Biochemist: The target is the bacterial preprotein translocase subunit SecB, with this sequence: MKIQLKGWRVKDLVLTSKQENSFSESNDNKFQLSFGHALDPDNPQEFIIGFKIELNEAMFSIALEMAFVFETDSKIDENFKDSSFLKINAPAIAFPYIRAYISNLTLQSGYDSIILPSINFVSLNEKNK

The starting minibinder is: GRKKRRRVLTIKLPADATQEEIQEAFDQAAATVQEGYEEMKGENLWATFLYVDGTLTAILEEV

The two are predicted to dock like this:
């Protein structure tokens, strides 16, 4: 079975500037990434990986939700729900787009560009060790 | 309802951790989430990576 990224969209975005006088010494830096999948019975060769990102920096915060639509070359079955395509490969394909989005958003918003840490979804388990 | 299953891994990093050490922590957290997927085998599993104050928390939970 093969998967292919079809597209993505931002489902929700909130960027909030922080008051400079109140937060110049804030140390509450936070990065949170959550993701999961959605299957649509009416579209048995498509699935969605959803991401929620929260970033809290000294001068701003971001709450972002993105959805990535993938296509499969055969119908999704019960075995697919536990497969590495859904749990590893698709998130790994999507994450670089999120990194780029955040980097561009922060830079274009007048802040220092933020580059998210890499997440290695293709870890030792994919090597069947 | 049924009990919602949850797996949590916490990794504390020193204040002087290098970018390579931070990346290794994320790699370990990702491997733990993958092991959790194989054990829990659920339809509505969500993974969360939280990095705050030098502490990385990885959570795999039923939603």
């Amino acid at each position: 079975m093969k998967i292919q990224l079809k597209g993505w969209r931002v489902k929700d975005l909130v960027l909030t500037s922080k008051q400079e006088n109140s937060f110049s010494e804030s140390n509450d830096n936070k990065f949170q990434l959550s993701f999961g999948h959605a299957l649509d019975p009416d579209n048995p060769q498509e699935f969605i990986i959803g991401f929620k990102i929260e970033l809290n920096e000294a001068m701003f915060s971001i709450a972002l939700e993105m959805a990535f639509v993938f296509e499969t070359d055969s119908k999704i079955d019960e075995n697919f729900k536990d497969s590495s395509f859904l749990k590893i490969n698709a998130p790994a394909i999507a994450f670089p787009y999120i990194r780029a989005y955040i980097s561009n958003l922060t830079l274009q918003s007048g802040y220092d560009s933020i580059i998210l840490p890499s997440i290695n979804f293709v870890s030792l388990n994919e090597k069947n060790k | 309802g049924r009990k919602k299953r949850r797996r949590v891994l916490t990794i504390k990093l020193p204040a002087d951790a290098t970018q390579e050490e931070i990346q290794e922590a994320f790699d370990q957290a990702a491997a733990t989430v993958q092991e959790g997927y194989e054990e829990m085998k659920g339809e509505n599993l969500w993974a969360t990576f939280l990095y705050v104050d030098g502490t990385l928390t990885a959570i795999l939970e039923e939603v």

Structural biologist: The structures and binding effects we discuss are all computed estimates, which only experiments could confirm.

Biochemist: The first variant makes Q34E and Y37Q in the binder's helix. What happens?

Structural biologist: Predicted affinity is much higher, and this becomes the template. Q34 only grazes the target's I88, whereas E34 rests against I88, F121 and S123 and hydrogen-bonds to the backbone of V122 and S123 and to the S123 side chain. A carboxylate is well suited to exposed backbone NH groups. Q37 keeps the tyrosine's contact with target K87 and adds hydrogen bonds to it. The binder's D27 and A30 also engage target N120 and F121, respectively. The two changes share the credit.

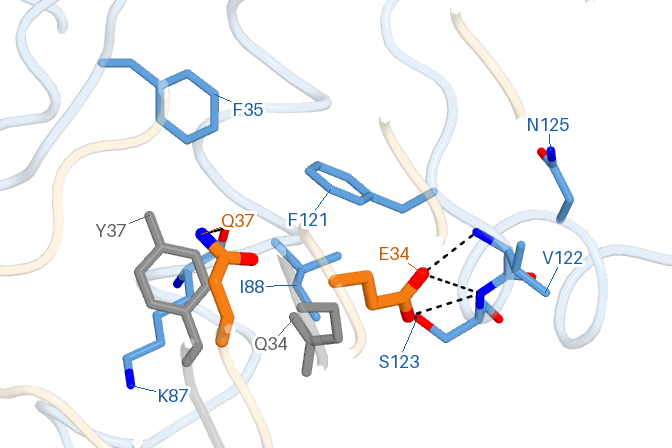
Q34E and Y37Q near target K87, I88 and F121 to S123, with old side chains gray, new ones orange and target residues blue. The close-ups each come from a single predicted structure, whose polar contacts are dashed; the discussion ignores those that don't recur across predictions.

Biochemist: What about E34Q, together with E43R in the loop after the helix?

Structural biologist: That variant is inferior by the score. Q34 still hydrogen-bonds to the target backbone, now from N120 to V122, but lets go of S123. The new contacts of binder D27 and A30 disappear too. E43 only brushes target H37 in the template, and R43 finds no lasting partner. Either change could contribute.

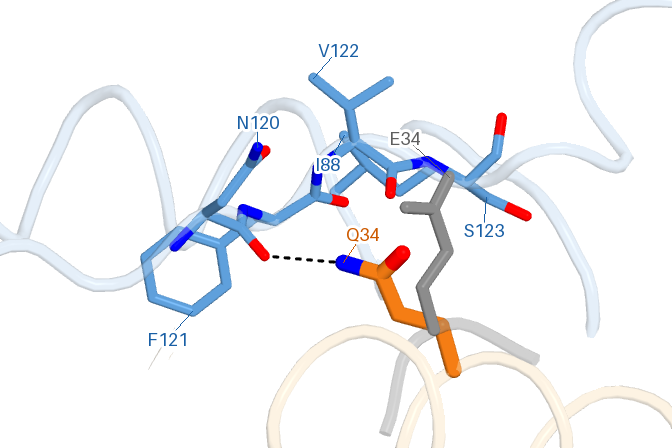
E34Q beside target I88 and N120 to S123.

Biochemist: And E43D alone, keeping the charge?

Structural biologist: Predicted affinity is far lower. Locally it looks attractive, since D43 makes a backbone hydrogen bond to target H37 and a salt bridge to K81. But the binder's helix loses its bond to target N120 and its packing against F121. Perhaps the shorter side chain draws the loop in at the helix's expense.

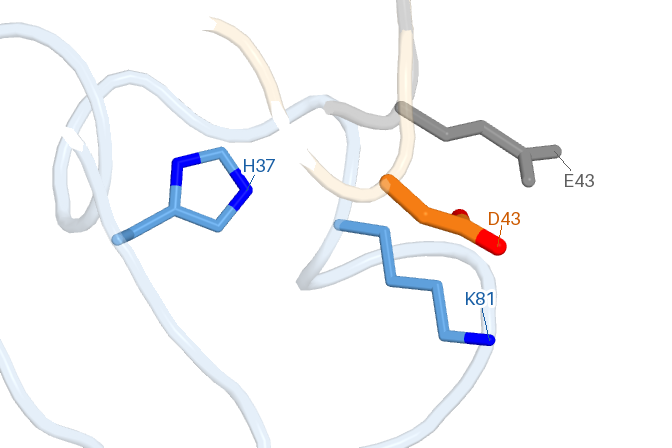
E43D with target H37 and K81.

Biochemist: How does A30L in the helix fare with A47E in the second strand?

Structural biologist: It is greatly inferior by the score, and the binder cannot be placed reliably. In the template, A30 sits against target F121, while A47 pairs backbones with target F35 and touches its ring. Leucine may crowd the first site, or glutamate may bring an unwelcome charge to the second.

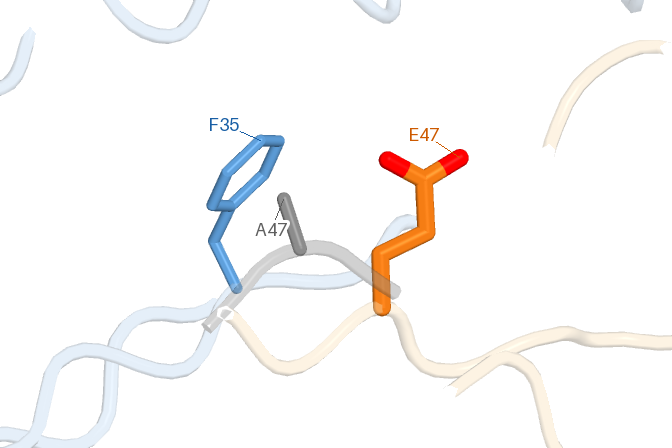
A47E next to target F35.

Biochemist: Suppose A30S is combined with E34Q.

Structural biologist: Predicted affinity ends up much lower. The more polar S30 lies against target N120 instead of F121. Q34 keeps target I88 and some backbone hydrogen bonds but again loses S123, and binder Q37 loses its bond to the backbone of target K87. This is consistent with glutamate mattering at 34, though serine could also be costly.

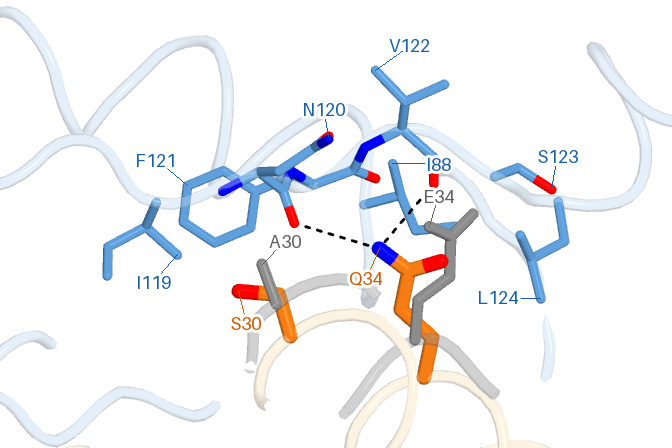
E34Q and A30S with target I88 and I119 to L124.

Biochemist: What comes of E38V in the helix with A47M?

Structural biologist: A much lower predicted affinity, with no dependable binding arrangement. E38 has no steady target partner to lose, although valine is a poorer helix former. Methionine is uncharged but far longer than alanine, so it may not fit beside target F35. I can't separate those explanations.

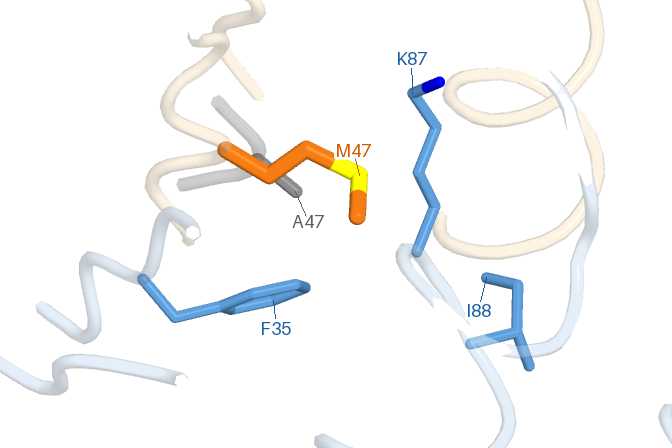
A47M among target F35, K87 and I88.

Biochemist: And E34L with K41R in the loop?

Structural biologist: By the score, the pair is far inferior. L34 makes nonpolar contacts with target K87, I88 and L124, but its side chain cannot hydrogen-bond, and the links to V122 and S123 vanish. So do the binder's contacts with N120 and F121. R41 leans on target D82, which K41 only skims. Extra packing apparently does not replace the polar network.

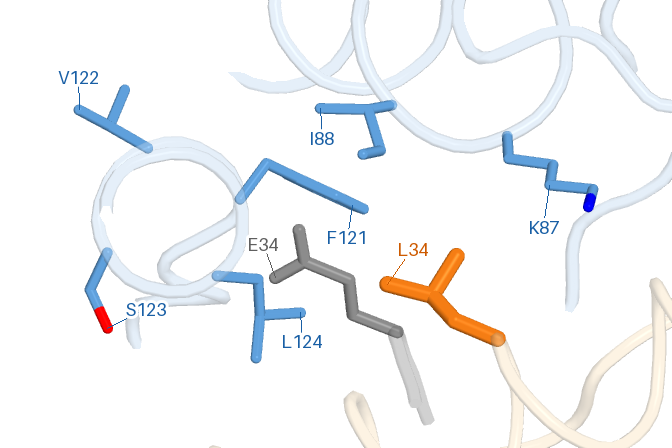
E34L with target K87, I88 and F121 to L124.

Biochemist: Earlier in the helix, what do Q23H and F26I do?

Structural biologist: They leave predicted affinity far lower and the binder's position uncertain. In the template, Q23 hydrogen-bonds to the backbone of target S118, and F26 nestles against target F31, P117 and I119. Histidine may miss that bond, and isoleucine may fail to span a patch that suits an aromatic ring.

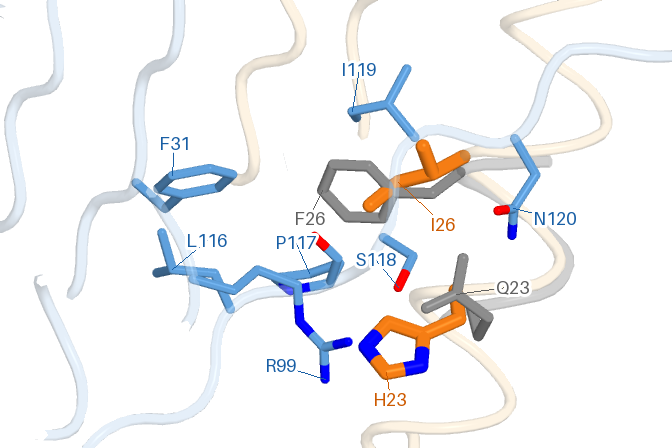
F26I and Q23H overlaid on the template's pose, near target F31 and P117 to I119.

Biochemist: What about W46I, in the second strand?

Structural biologist: Predicted affinity is higher, so W46I joins the template. Tryptophan lies across target S34, F35 and G36, while isoleucine only lightly touches S34 and F35. Binder K41 settles against target D82, and binder F49 loses contact with F35. Those contacts don't readily explain the gain. Beta-branched residues favor strands, so isoleucine may steady the edge that pairs with the target.

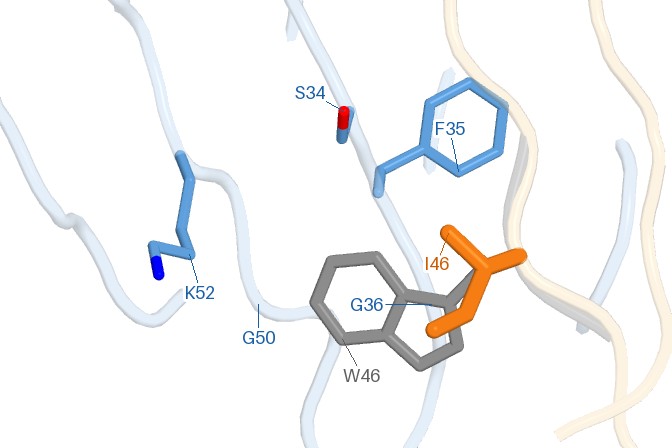
W46I opposite target S34, F35 and G36.

Biochemist: How does A30K do by itself?

Structural biologist: It is far inferior by the score, and no trustworthy complex emerges. A long, charged side chain replaces the methyl group that meets target F121. Together with the leucine and serine variants, this suggests a snug site that prefers something both small and nonpolar.

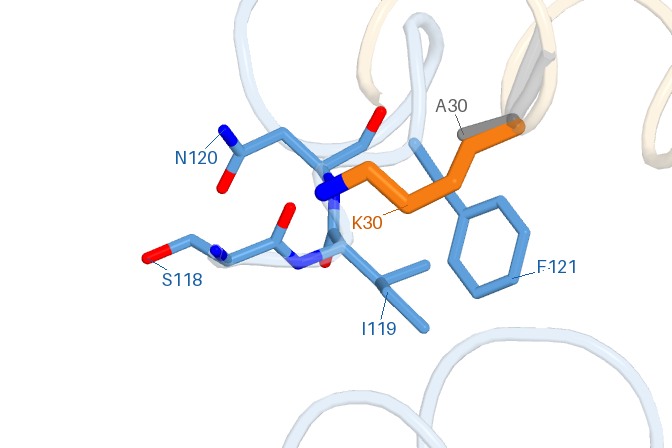
A30K overlaid on the template's pose, beside target S118 to F121.

Biochemist: And Q37S?

Structural biologist: Predicted affinity is about the same, and the template keeps Q37. Serine still touches target K87 but gives up the hydrogen bonds. Meanwhile binder L45 reaches K87, and binder F49 regains target F35. Those contacts may compensate, or the bonds may simply be worth little.

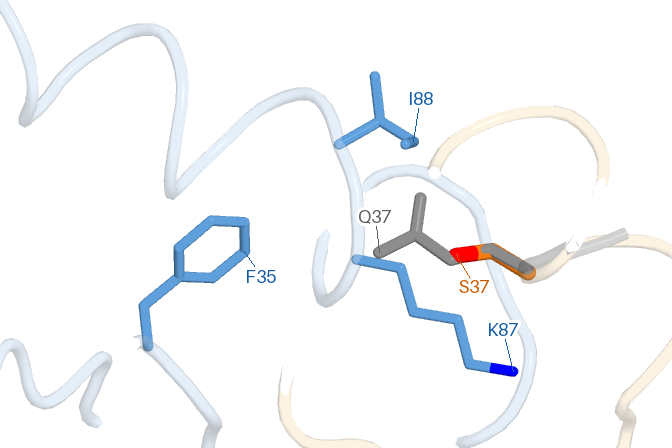
Q37S with target F35, K87 and I88.

Biochemist: What happens with A47W and T48V, neighbors in the strand?

Structural biologist: Predicted affinity is much lower, and the docking becomes unreliable. Tryptophan puts a large ring where alanine meets target F35. Valine resembles threonine in shape but lacks a hydroxyl, so it would forfeit T48's hydrogen bond to target S34. Both could disturb the strand pairing.

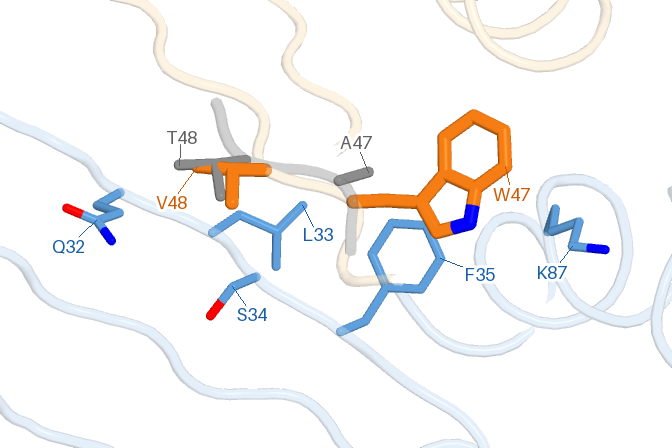
A47W and T48V along target Q32 to F35, with K87.

Biochemist: How about I22M in the helix and Y51L in the strand?

Structural biologist: The score is essentially level, and neither is kept. Neither isoleucine nor methionine at 22 holds a steady target contact. L51, like the tyrosine, pairs backbones with target F31 and rests against it, so a nonaromatic side chain seems adequate there.

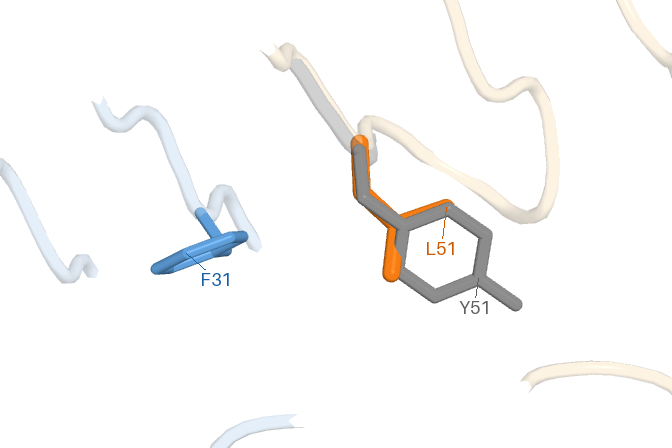
Y51L against target F31.

Biochemist: What do G36W and E38L do in the helix?

Structural biologist: This variant is superior by the score and becomes the template. Position 36 makes no lasting target contact before or after, and L38, replacing an unengaged glutamate, merely brushes target S84. Nearby, binder Q37 loses its bond to the backbone of target K87 but gains contact with I88, and the backbone of binder M40 bonds to K87. The benefit may be indirect, since replacing glycine and introducing leucine both tend to stabilize a helix.

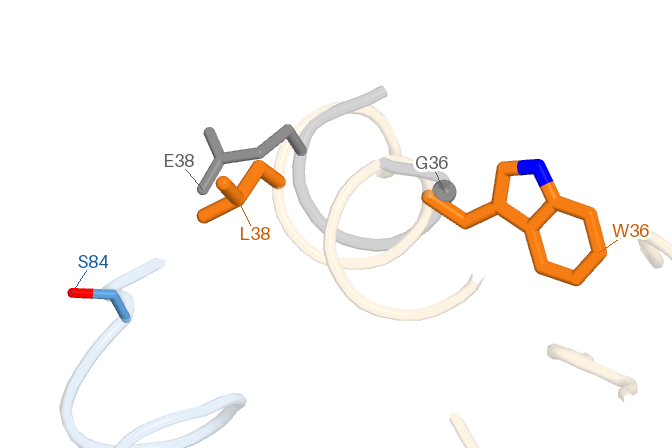
E38L and G36W, with target S84.

Biochemist: And F49I, in the middle of the strand?

Structural biologist: Its predicted affinity is lower. Isoleucine preserves both the backbone pairing with target L33 and the contact with target I119. The differences lie in the binder's helix, where L38 gains packing against target S84 and I88, but A30 leaves F121 and Q37 leaves I88. The larger ring may help hold the helix in position.

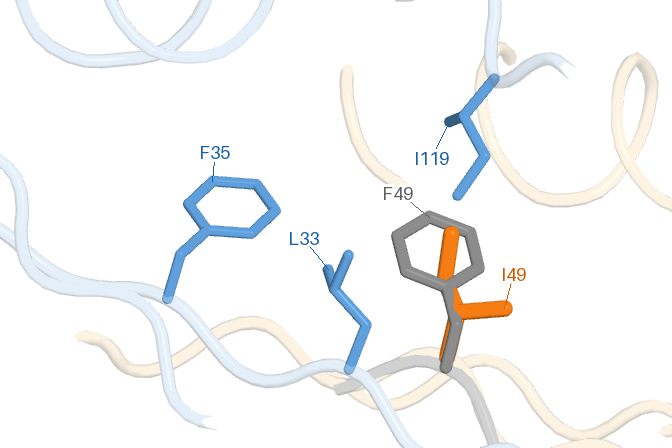
F49I with target L33, F35 and I119.

Biochemist: What about A31T in the helix with K41R?

Structural biologist: That comes out far inferior by the score, without a credible placement. A31 just reaches target V122, and threonine is bulkier and less comfortable in a helix. K41 lies against target D82, and arginine keeps the charge but alters the shape. Both variants carrying K41R fare badly, though each has another plausible cause.

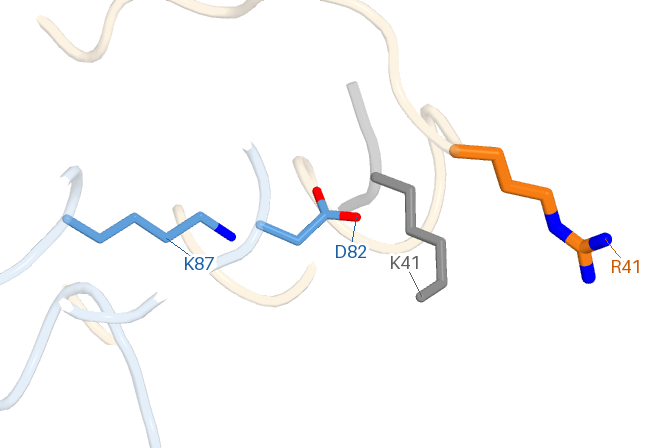
K41R near target D82 and K87.

Biochemist: How do G42H in the loop and A47L fare?

Structural biologist: Predicted affinity is considerably lower. G42 makes a backbone hydrogen bond to target D82, whereas H42 only skirts D82 and K87. The loop may need glycine's flexibility. L47 keeps both the pairing and the contact with target F35, so a larger residue can be accommodated there, though possibly at a cost.

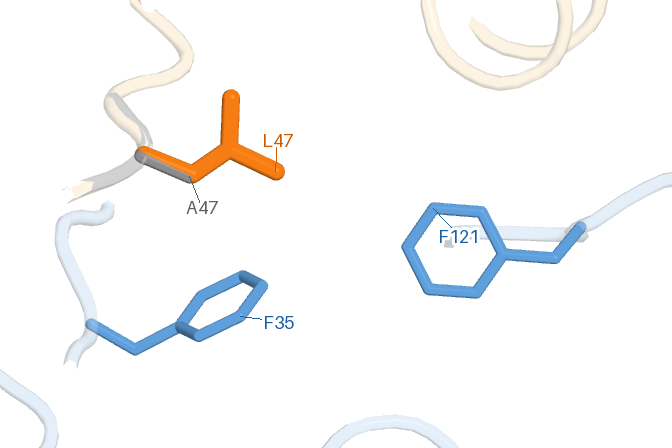
A47L with target F35 and F121.

Biochemist: And E43N with V52L at the end of the strand?

Structural biologist: The variant is much inferior by the score, and its binding mode is unresolved. In the current template, E43 has a backbone hydrogen bond to target H37 and a salt bridge to K81. Asparagine removes the charge and, like aspartate, shortens the reach. V52 rests against target K30, and leucine is less inclined to form a strand, so it may share the blame.

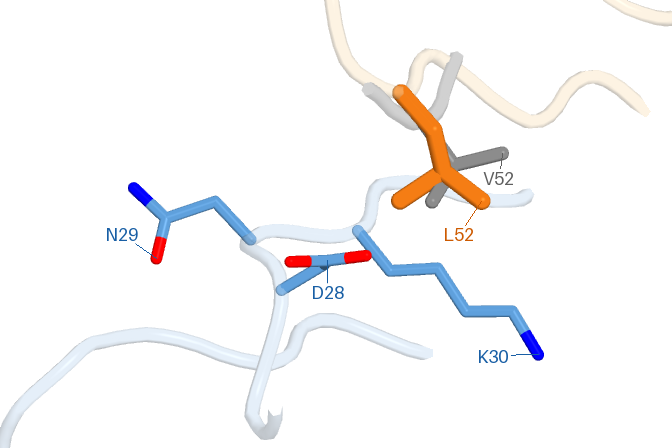
V52L overlaid on the template's pose, beside target D28, N29 and K30.

Biochemist: What does Y51L do alone?

Structural biologist: Predicted affinity is practically unchanged, and Y51 stays. Both residues pair backbones with target F31, which suggests that the main chain does most of the work here.

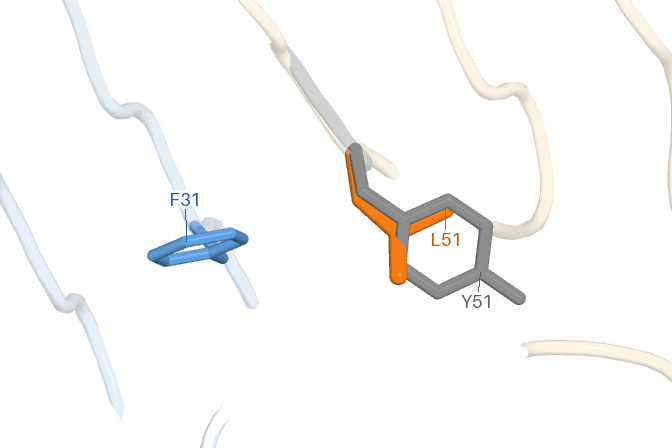
Y51L alongside target F31.

Biochemist: Which design is best overall?

Structural biologist: The one carrying Q34E, G36W, Y37Q, E38L and W46I. Its predicted affinity is much higher than the starting design's, and its interface is modelled with confidence. Its sequence is: GRKKRRRVLTIKLPADATQEEIQEAFDQAAATVEEWQLEMKGENLIATFLYVDGTLTAILEEV

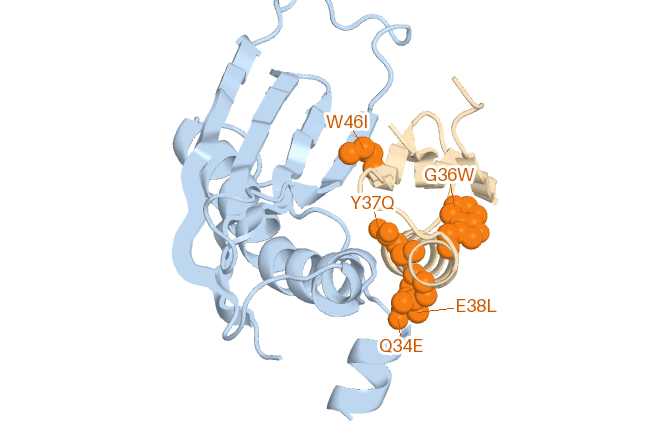
The whole final complex, with the target pale blue, the binder pale orange and side chains that differ from the start as orange spheres.

Biochemist: So what does this target want from a binder?

Structural biologist: The predictions favor a strand paired with the target's F31, L33 and F35, through binder positions 51, 49 and 47. Along it they favor isoleucine over tryptophan at 46 and phenylalanine over isoleucine at 49, while 51 accepts tyrosine or leucine. Alanine at 47 and threonine at 48, which bonds to target S34, are the safest choices, although they are only ever replaced alongside another change.

Beside the strand, they favor a helix following the target from P117 to S123. The best design has Q23 bonding to S118, an aromatic F26 against F31 and P117, D27 bonding to N120, a small nonpolar A30 against F121, and E34 hydrogen-bonding to V122 and S123. Position 37, by target K87, takes glutamine or serine, and W36 with L38 may support the helix. In the loop, the favored set is K41 and G42 at target D82, with a full-length glutamate at 43 for target K81.

The predictions argue against a long, charged residue at 30 or a shortened acid at 43, and less directly against losing the carboxylate at 34 or enlarging 47. They also caution against chasing a local contact that costs the helix its hold on target F121.